Client: The target is the lysozyme inhibitor LprI-like N-terminal domain-containing protein from an unclassified Caulobacter.

Target sequence: MEQVQCFAGSRVAEDARLNRVYKALMARLKPAQRLALRDEQRAWIKDRDAACLPYYDETQYGQQGKVDGEECIIDRTILRANALARIGRR

Starting nanobody, numbered sequentially along the chain: QVKLEESGGGLVQAGGSLRLSCAASERTFIIYNVAWFRQAPGAEREFVAVISSSGSTTYYADSVKGRFTISRDNAKVTVYLQMNNLKREDTAVYFCAVGQVLGPEYFGSAADYWGQGTQVTVSS

The predicted pose of the binder on its target:
């Protein structure tokens, strides 16, 4: 419970950072590159959810699964934002 | 840090098959998308295939579609490239790389770690 609430603040902060980096990169790209990045972001979200959302199945992971699920999402979000930021520095 | 090790390269006759492996000792490998690139002598490195971290999404270069299959086994911390119906133009050093982008346009420049490469030679 307490760890899940702690992660919720980090989840919000890292989601916001990813969104800022993504929007900044989109603004610098040409139309074809924007479409490619949009499609890639949708694929990334699908992959994140495929990897992380199973932890929230209480019948398989119980209430502790929420902690693992939040950590899964946060870690992937941090890495994604870092990767997009590297593209943007070009 | 993730150390990548490619294996499975070698000499094969045209029309033959080969399976490359990309393995890591660190379990953090399983949160990365993994791509194969190749580089022929005198050429620029080119994208071959990519698989998302969960395995849910794959992309292939047009030149290998229908002949190559990328797959992963996260329990074994390994990604595979099955190469069928090999052609002389497939001769190259094959590299695996890990990153958090998936599209071929950006993967090479945004990759976090690269392997050392494994030679594939296709003879007539």
């Amino acid at each position: 419970m307490e760890q899940v609430q702690c992660f919720a603040g980090s989840r919000v902060a890292e989601d916001a950072r990813l969104n800022r980096v993504y929007k900044a990169l989109m603004a610098r790209l040409k139309p074809a590159q924007r479409l490619a990045l949009r499609d890639e972001q949708r694929a990334w979200i699908k992959d994140r959810d495929a990897a992380c959302l199973p932890y929230y199945d209480e019948t398989q992971y119980g209430q502790q699964g929420k902690v693992d699920g939040e950590e899964c999402i946060i870690d992937r979000t941090i890495l994604r934002a870092n990767a997009l930021a590297r593209i943007g520095r070009r | 840090q993730v150390k990548l090790e490619e294996s499975g390269g070698g000499l094969v006759q045209a029309g033959g098959s080969l399976r490359l492996s990309c393995a890591a000792s660190e379990r953090t490998f399983i949160i990365y998308n993994v791509a194969w690139f190749r580089q022929a002598p005198g050429a620029e490195r080119e994208f071959v295939a990519v698989i998302s971290s969960s395995g849910s999404t794959t992309y292939y270069a047009d030149s290998v579609k229908g002949r190559f299959t990328i797959s992963r086994d996260n329990a074994k911390v390994t990604v595979y490239l099955q190469m069928n119906n090999l052609k002389r133009e497939d001769t190259a050093v094959y590299f695996c790389a890990v990153g958090q982008v998936l599209g071929p346009e950006y993967f090479g420049s945004a990759a976090d770690y690269w392997g050392q490469g494994t030679q594939v030679t296709v003879s007539s």

Consultant: All structures here, and all verdicts on whether binding rises, falls or holds, are computed rather than measured.

Client: The first round is Ile31Val + Tyr106Leu, in the binder's CDR1 and CDR3. The starting design has no reliable pose, so neither residue has known partners. Does this enhance binding?

Consultant: No, predicted binding is about the same. The pose stays uncertain, and we keep the starting design.

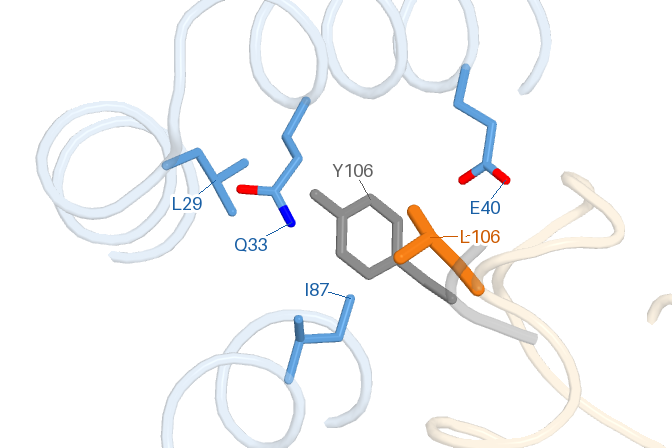
Tyr106Leu near target Leu29, Gln33, Glu40 and Ile87, with the old side chain gray, the new one orange and target residues blue. Only one of the repeated predictions is pictured each time, with dashes for its possible hydrogen bonds; only those that persist from model to model count as bonds in the text.

Client: Give me a call on Val101Lys in CDR3, also without known contacts: keep, cut or indifferent?

Consultant: Cut; modelled binding worsens. There is no dependable pose to explain why.

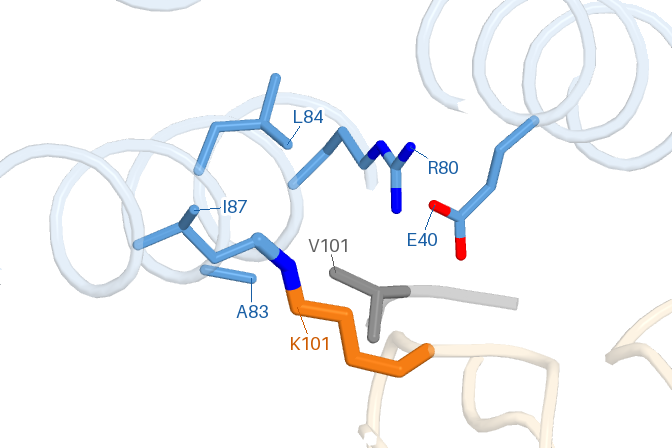
Val101Lys with target Glu40, Arg80, Ala83, Leu84 and Ile87.

Client: Ser56 in CDR2 has no assigned partner either. Is the Ser56Arg version a better binder?

Consultant: No, it is predicted to be poorer. Its placement remains unresolved, so the cause is unclear.

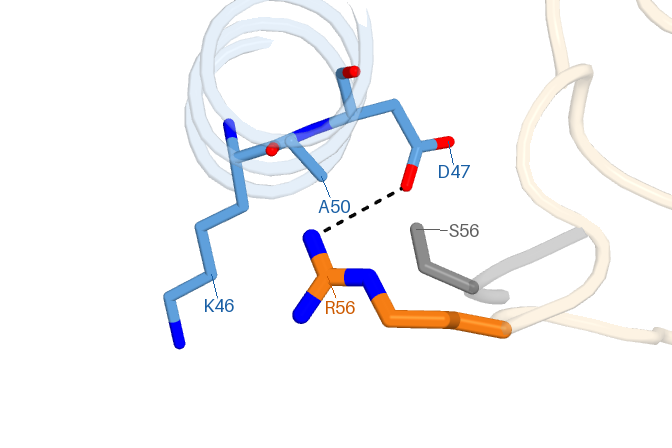
Ser56Arg with target Lys46, Asp47 and Ala50.

Client: Say what Gly55Lys, next door and equally unplaced, does to the interaction.

Consultant: Nothing notable is predicted, and no clear pose emerges. The starting design remains the current lead.

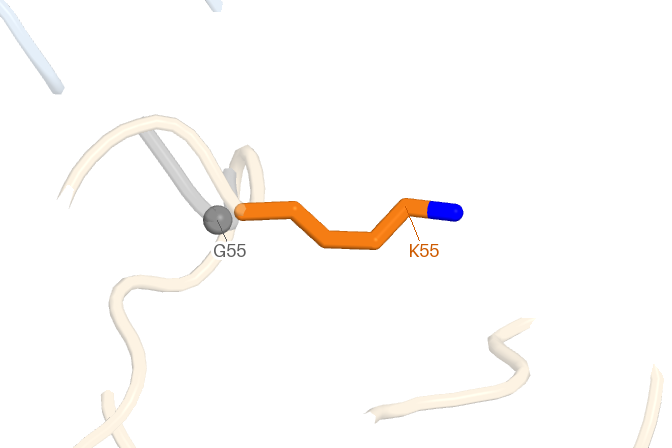
Gly55Lys, with no target residue close enough to draw.

Client: Ser54Gln + Ser109Gln lengthens polar side chains in CDR2 and CDR3, both without established contacts. What does it do to the strength of the complex?

Consultant: It strengthens the modelled complex and becomes the current lead, now with a credible pose. Gln54 rests against target Asp47 and Ala51, its backbone hydrogen-bonding to Asp47. Gln109 hydrogen-bonds to the backbone of target Gly88. The longer reach may help, but neither change can take the credit alone.

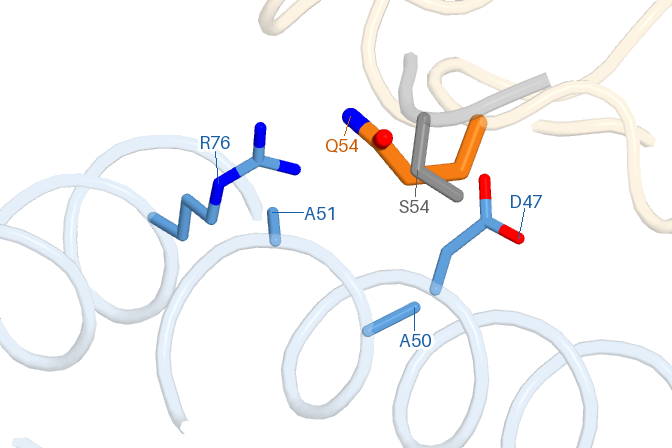
Ser54Gln with target Asp47, Ala50, Ala51 and Arg76.

Client: Next is Gln54Lys + Tyr106Val. Gln54 has those contacts, while Tyr106 lies against target Leu29 and Ile87 and hydrogen-bonds to Gln33. Improvement or regression?

Consultant: A large predicted regression, and the pose becomes unreliable. Valine may be too short to cover that hydrophobic patch, though the lysine could also be responsible.

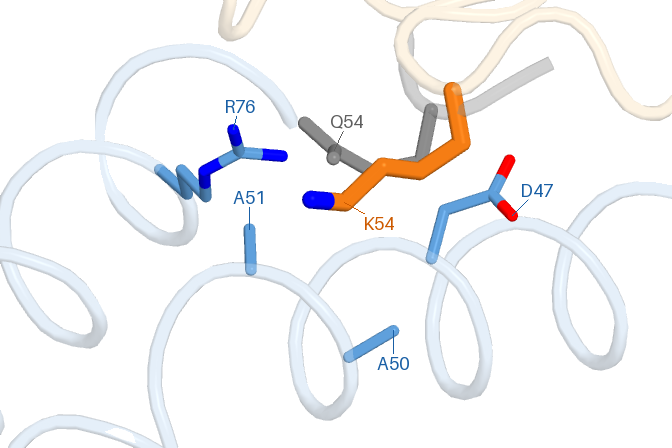
Gln54Lys with target Asp47, Ala50, Ala51 and Arg76.

Client: In CDR3, Leu102 and Gly103 both hydrogen-bond to target Glu40 through their backbones, and Leu102 also leans on it. Does Leu102Trp + Gly103Leu enhance binding?

Consultant: Yes, predicted binding improves, and both changes enter the current lead. The backbone bonds survive, while Trp102 covers target Glu40, Ala43 and Trp44, and Leu103 meets Ala36 and Glu40. Together they probably bury enough helix surface to outweigh the hydrogen bonds that binder Ser53 and Gln54 lose to Asp47.

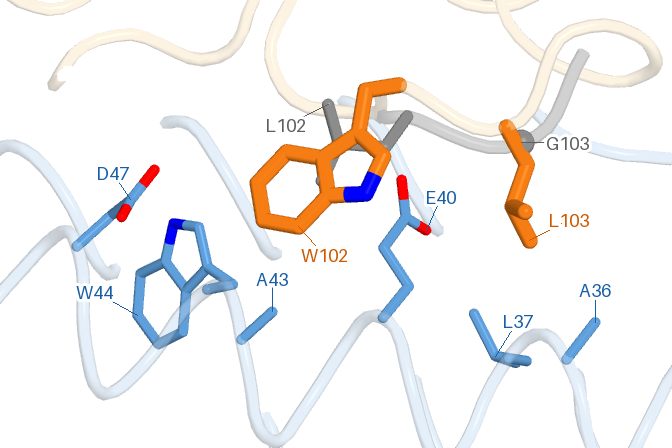
Leu102Trp + Gly103Leu with target Ala36, Leu37, Glu40, Ala43, Trp44 and Asp47.

Client: Gln109 now touches target Ile87 as well as bonding to Gly88. Your call on Gln109Tyr?

Consultant: Indifferent; computed binding is flat, so Gln109 stays. Tyrosine gives up the Gly88 bond but lies against target Ile87 and Arg90, and the backbones of binder Ser53 and Gln54 bond to Asp47 again. The gains and the loss may cancel.

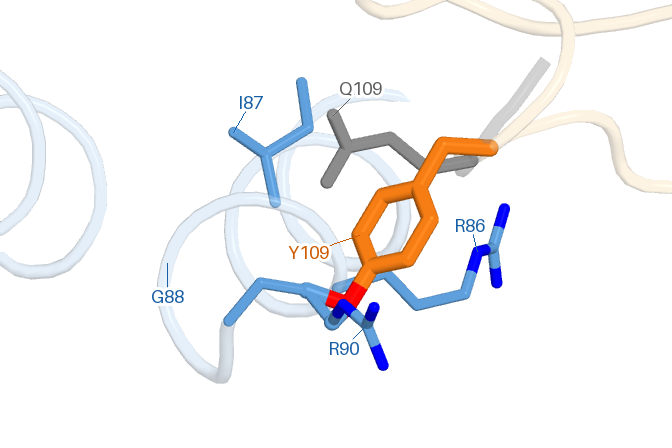
Gln109Tyr with target Arg86, Ile87, Gly88 and Arg90.

Client: Gln100 in CDR3 sits against target Leu79, with its backbone hydrogen-bonded to Arg80. Is Gln100Thr a better binder than the current lead?

Consultant: No, it is predicted to be far poorer, with no trustworthy pose. A short, branched side chain may fail to reach Leu79 or may disturb the loop's backbone.

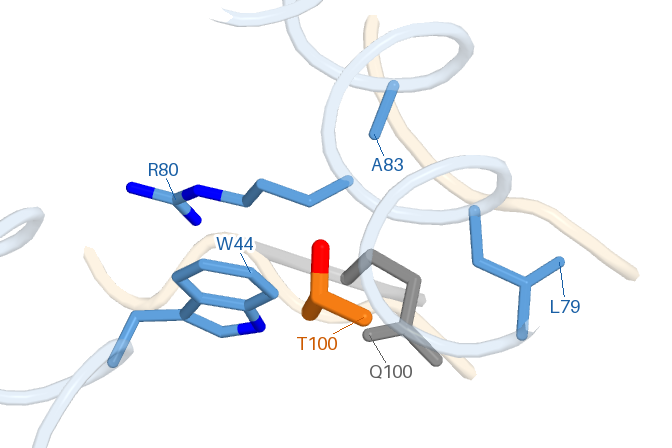
Gln100Thr with target Trp44, Leu79, Arg80 and Ala83.

Client: Binder Ile31 nestles against target Arg76 and Leu79. Say what Ile31Glu does to the interaction.

Consultant: It loosens the predicted interaction. Glutamate still touches Arg76, but forms no salt bridge and loses Leu79. This spot seems to value nonpolar contact over an opposite charge.

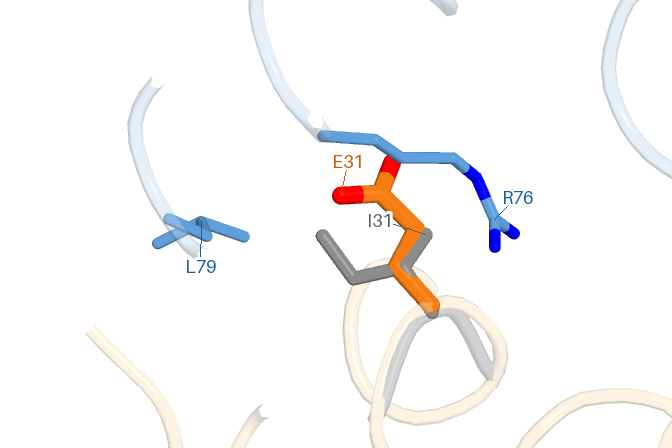
Ile31Glu with target Arg76 and Leu79.

Client: Ser52 in CDR2 hydrogen-bonds to target Asp47, and Asp112 in CDR3 forms a salt bridge with target Arg86. What does Ser52Ile + Asp112Tyr do to the complex?

Consultant: It greatly weakens the modelled complex, which no longer has a settled pose. Neither replacement can reproduce the old bond, but their shares of the damage can't be separated.

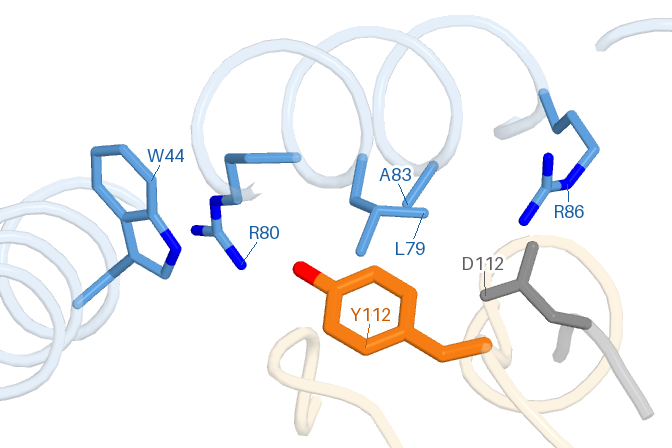
Asp112Tyr with target Trp44, Leu79, Arg80, Ala83 and Arg86.

Client: Ile31Leu + Ser52Ala revisits the residues touching target Arg76 and Leu79, and Asp47, respectively. Improvement or regression?

Consultant: Neither; it is predicted to be on par, and the current lead stands. Leu31 keeps both contacts, while Ala52 only grazes Asp47. Binder Ser53 and the Gln54 backbone gain hydrogen bonds to Asp47, and the Ile30 backbone gains one to target Arg76. Serine's bond looks dispensable when others compensate.

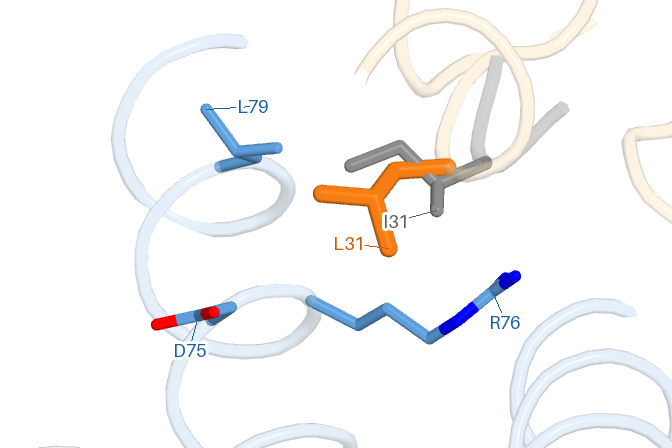
Ile31Leu with target Asp75, Arg76 and Leu79.

Client: Does Ser52Asp, replacing that same hydrogen-bonding serine, enhance binding?

Consultant: No, it reduces predicted binding. Asp52 finds no lasting partner, binder Ser56 loses its bond to Asp47, and Ile31 slips off Leu79. Repulsion between the two aspartates is the likely cause.

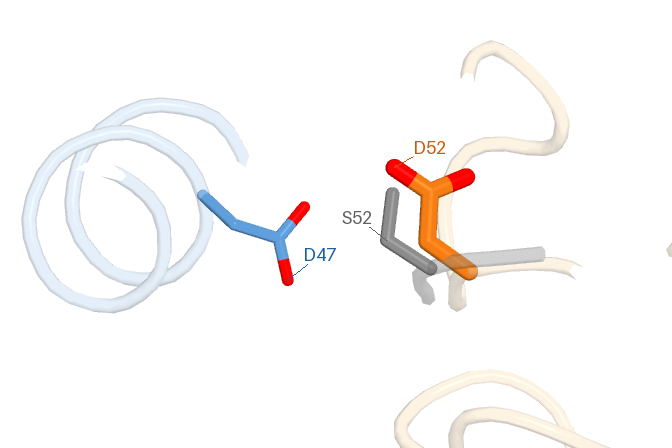
Ser52Asp with target Asp47.

Client: In the current lead, Tyr106 rests only on target Ile87. Keep, cut or indifferent on Tyr106Phe?

Consultant: Keep; predicted binding improves greatly, making this the current lead. Phe106 reaches target Leu29, Gln33 and Ile87, although Ser52 loses its Asp47 bond. Without the hydroxyl, the ring probably settles more easily into this largely hydrophobic patch. The earlier leucine and valine brought no gain, but each came with a second change.

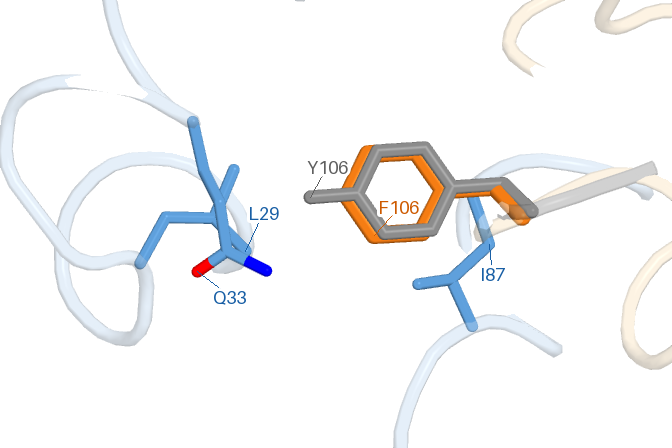
Tyr106Phe with target Leu29, Gln33 and Ile87.

Client: Glu105 in CDR3 only brushes target Gln33. Is Glu105Met the better binder?

Consultant: No, they are on par in the predictions, so Glu105 stays. Met105 lies against Gln33 and Phe106 picks up target Leu37, yet the extra contact brings no clear benefit.

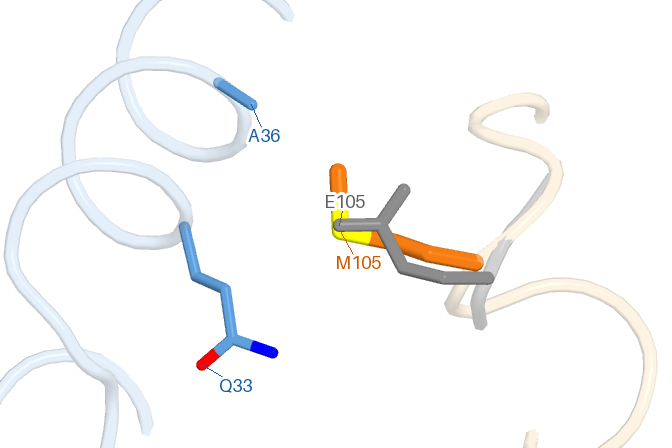
Glu105Met with target Gln33 and Ala36.

Client: Ser52 now hardly reaches target Asp47. Say what Ser52Arg does to the interaction.

Consultant: It tightens the modelled interaction and joins the current lead. Arg52 forms a salt bridge with Asp47. Gln54 adds target Ala50 and Phe106 adds Leu37, while Ser56 loses its Asp47 bond. Charge pairing plausibly explains the gain, since aspartate here did harm and neither nonpolar replacement came with an improvement.

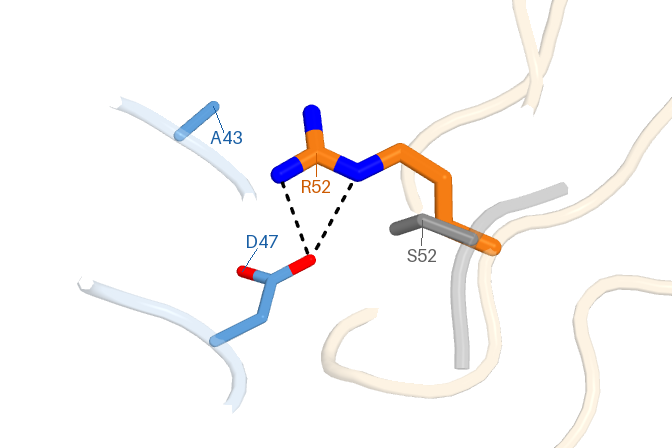
Ser52Arg with target Ala43 and Asp47.

Client: Gln100 still contacts target Leu79 and Arg80, and Ala111 in CDR3 just skims target Arg86. What does Gln100Lys + Ala111Val do to the strength of the complex?

Consultant: It weakens it sharply in the prediction, leaving no reliable pose. Lysine would bring positive charge near Arg80, and valine might crowd Arg86, so either could be at fault. Together with the threonine result, this suggests position 100 is hard to alter.

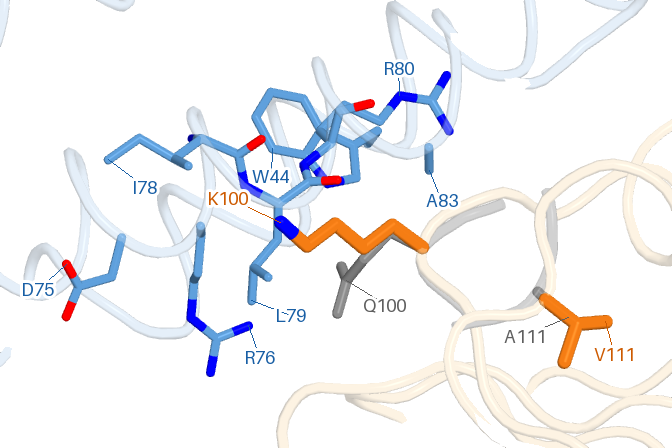
Gln100Lys + Ala111Val laid onto the earlier design's pose, with target Trp44, Asp75, Arg76, Ile78, Leu79, Arg80 and Ala83.

Client: Which design comes out best overall?

Consultant: The one carrying Ser52Arg + Ser54Gln + Leu102Trp + Gly103Leu + Tyr106Phe + Ser109Gln. It is predicted to bind far better than the start, with a well-defined modelled interface.

Final sequence: QVKLEESGGGLVQAGGSLRLSCAASERTFIIYNVAWFRQAPGAEREFVAVIRSQGSTTYYADSVKGRFTISRDNAKVTVYLQMNNLKREDTAVYFCAVGQVWLPEFFGQAADYWGQGTQVTVSS

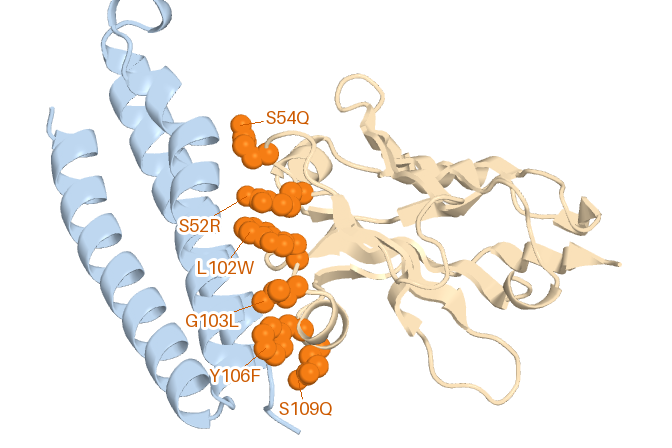
The whole final complex, with the target pale blue, the binder pale orange and the side chains that differ from the start as orange spheres.

Client: So what does this target want from a binder?

Consultant: The predictions favor a CDR3 that lays large hydrophobic side chains across the target's helices. Phe106, whose introduction gives the biggest gain from a lone change, covers target Leu29, Leu37 and Ile87. Trp102 and Leu103, supported as a pair, cover Ala36, Glu40, Ala43 and Trp44 while their backbones bond to Glu40. Binder Ile31 supplies nonpolar contact with Arg76 and Leu79, and leucine appears acceptable there.

Around these, they favor complementary charges: binder Arg52 against target Asp47, and binder Asp112 against target Arg86, though Asp112 is never changed alone. Gln100 is best retained against Leu79 and Arg80. Gln54 lies along Asp47, Ala50 and Ala51, while Gln109 and Ala110 hold the stretch from Ala83 to Gly88. Positions 105 and 109 allow some latitude.

The predictions argue against acidic side chains at binder positions 31 and 52, threonine at 100 and, on the weaker evidence of unresolved poses, arginine at 56 or lysine at 101. Shrinking the ring at 106, putting lysine at 100 or removing the charge at 112 also looks risky, though each is seen only alongside another change.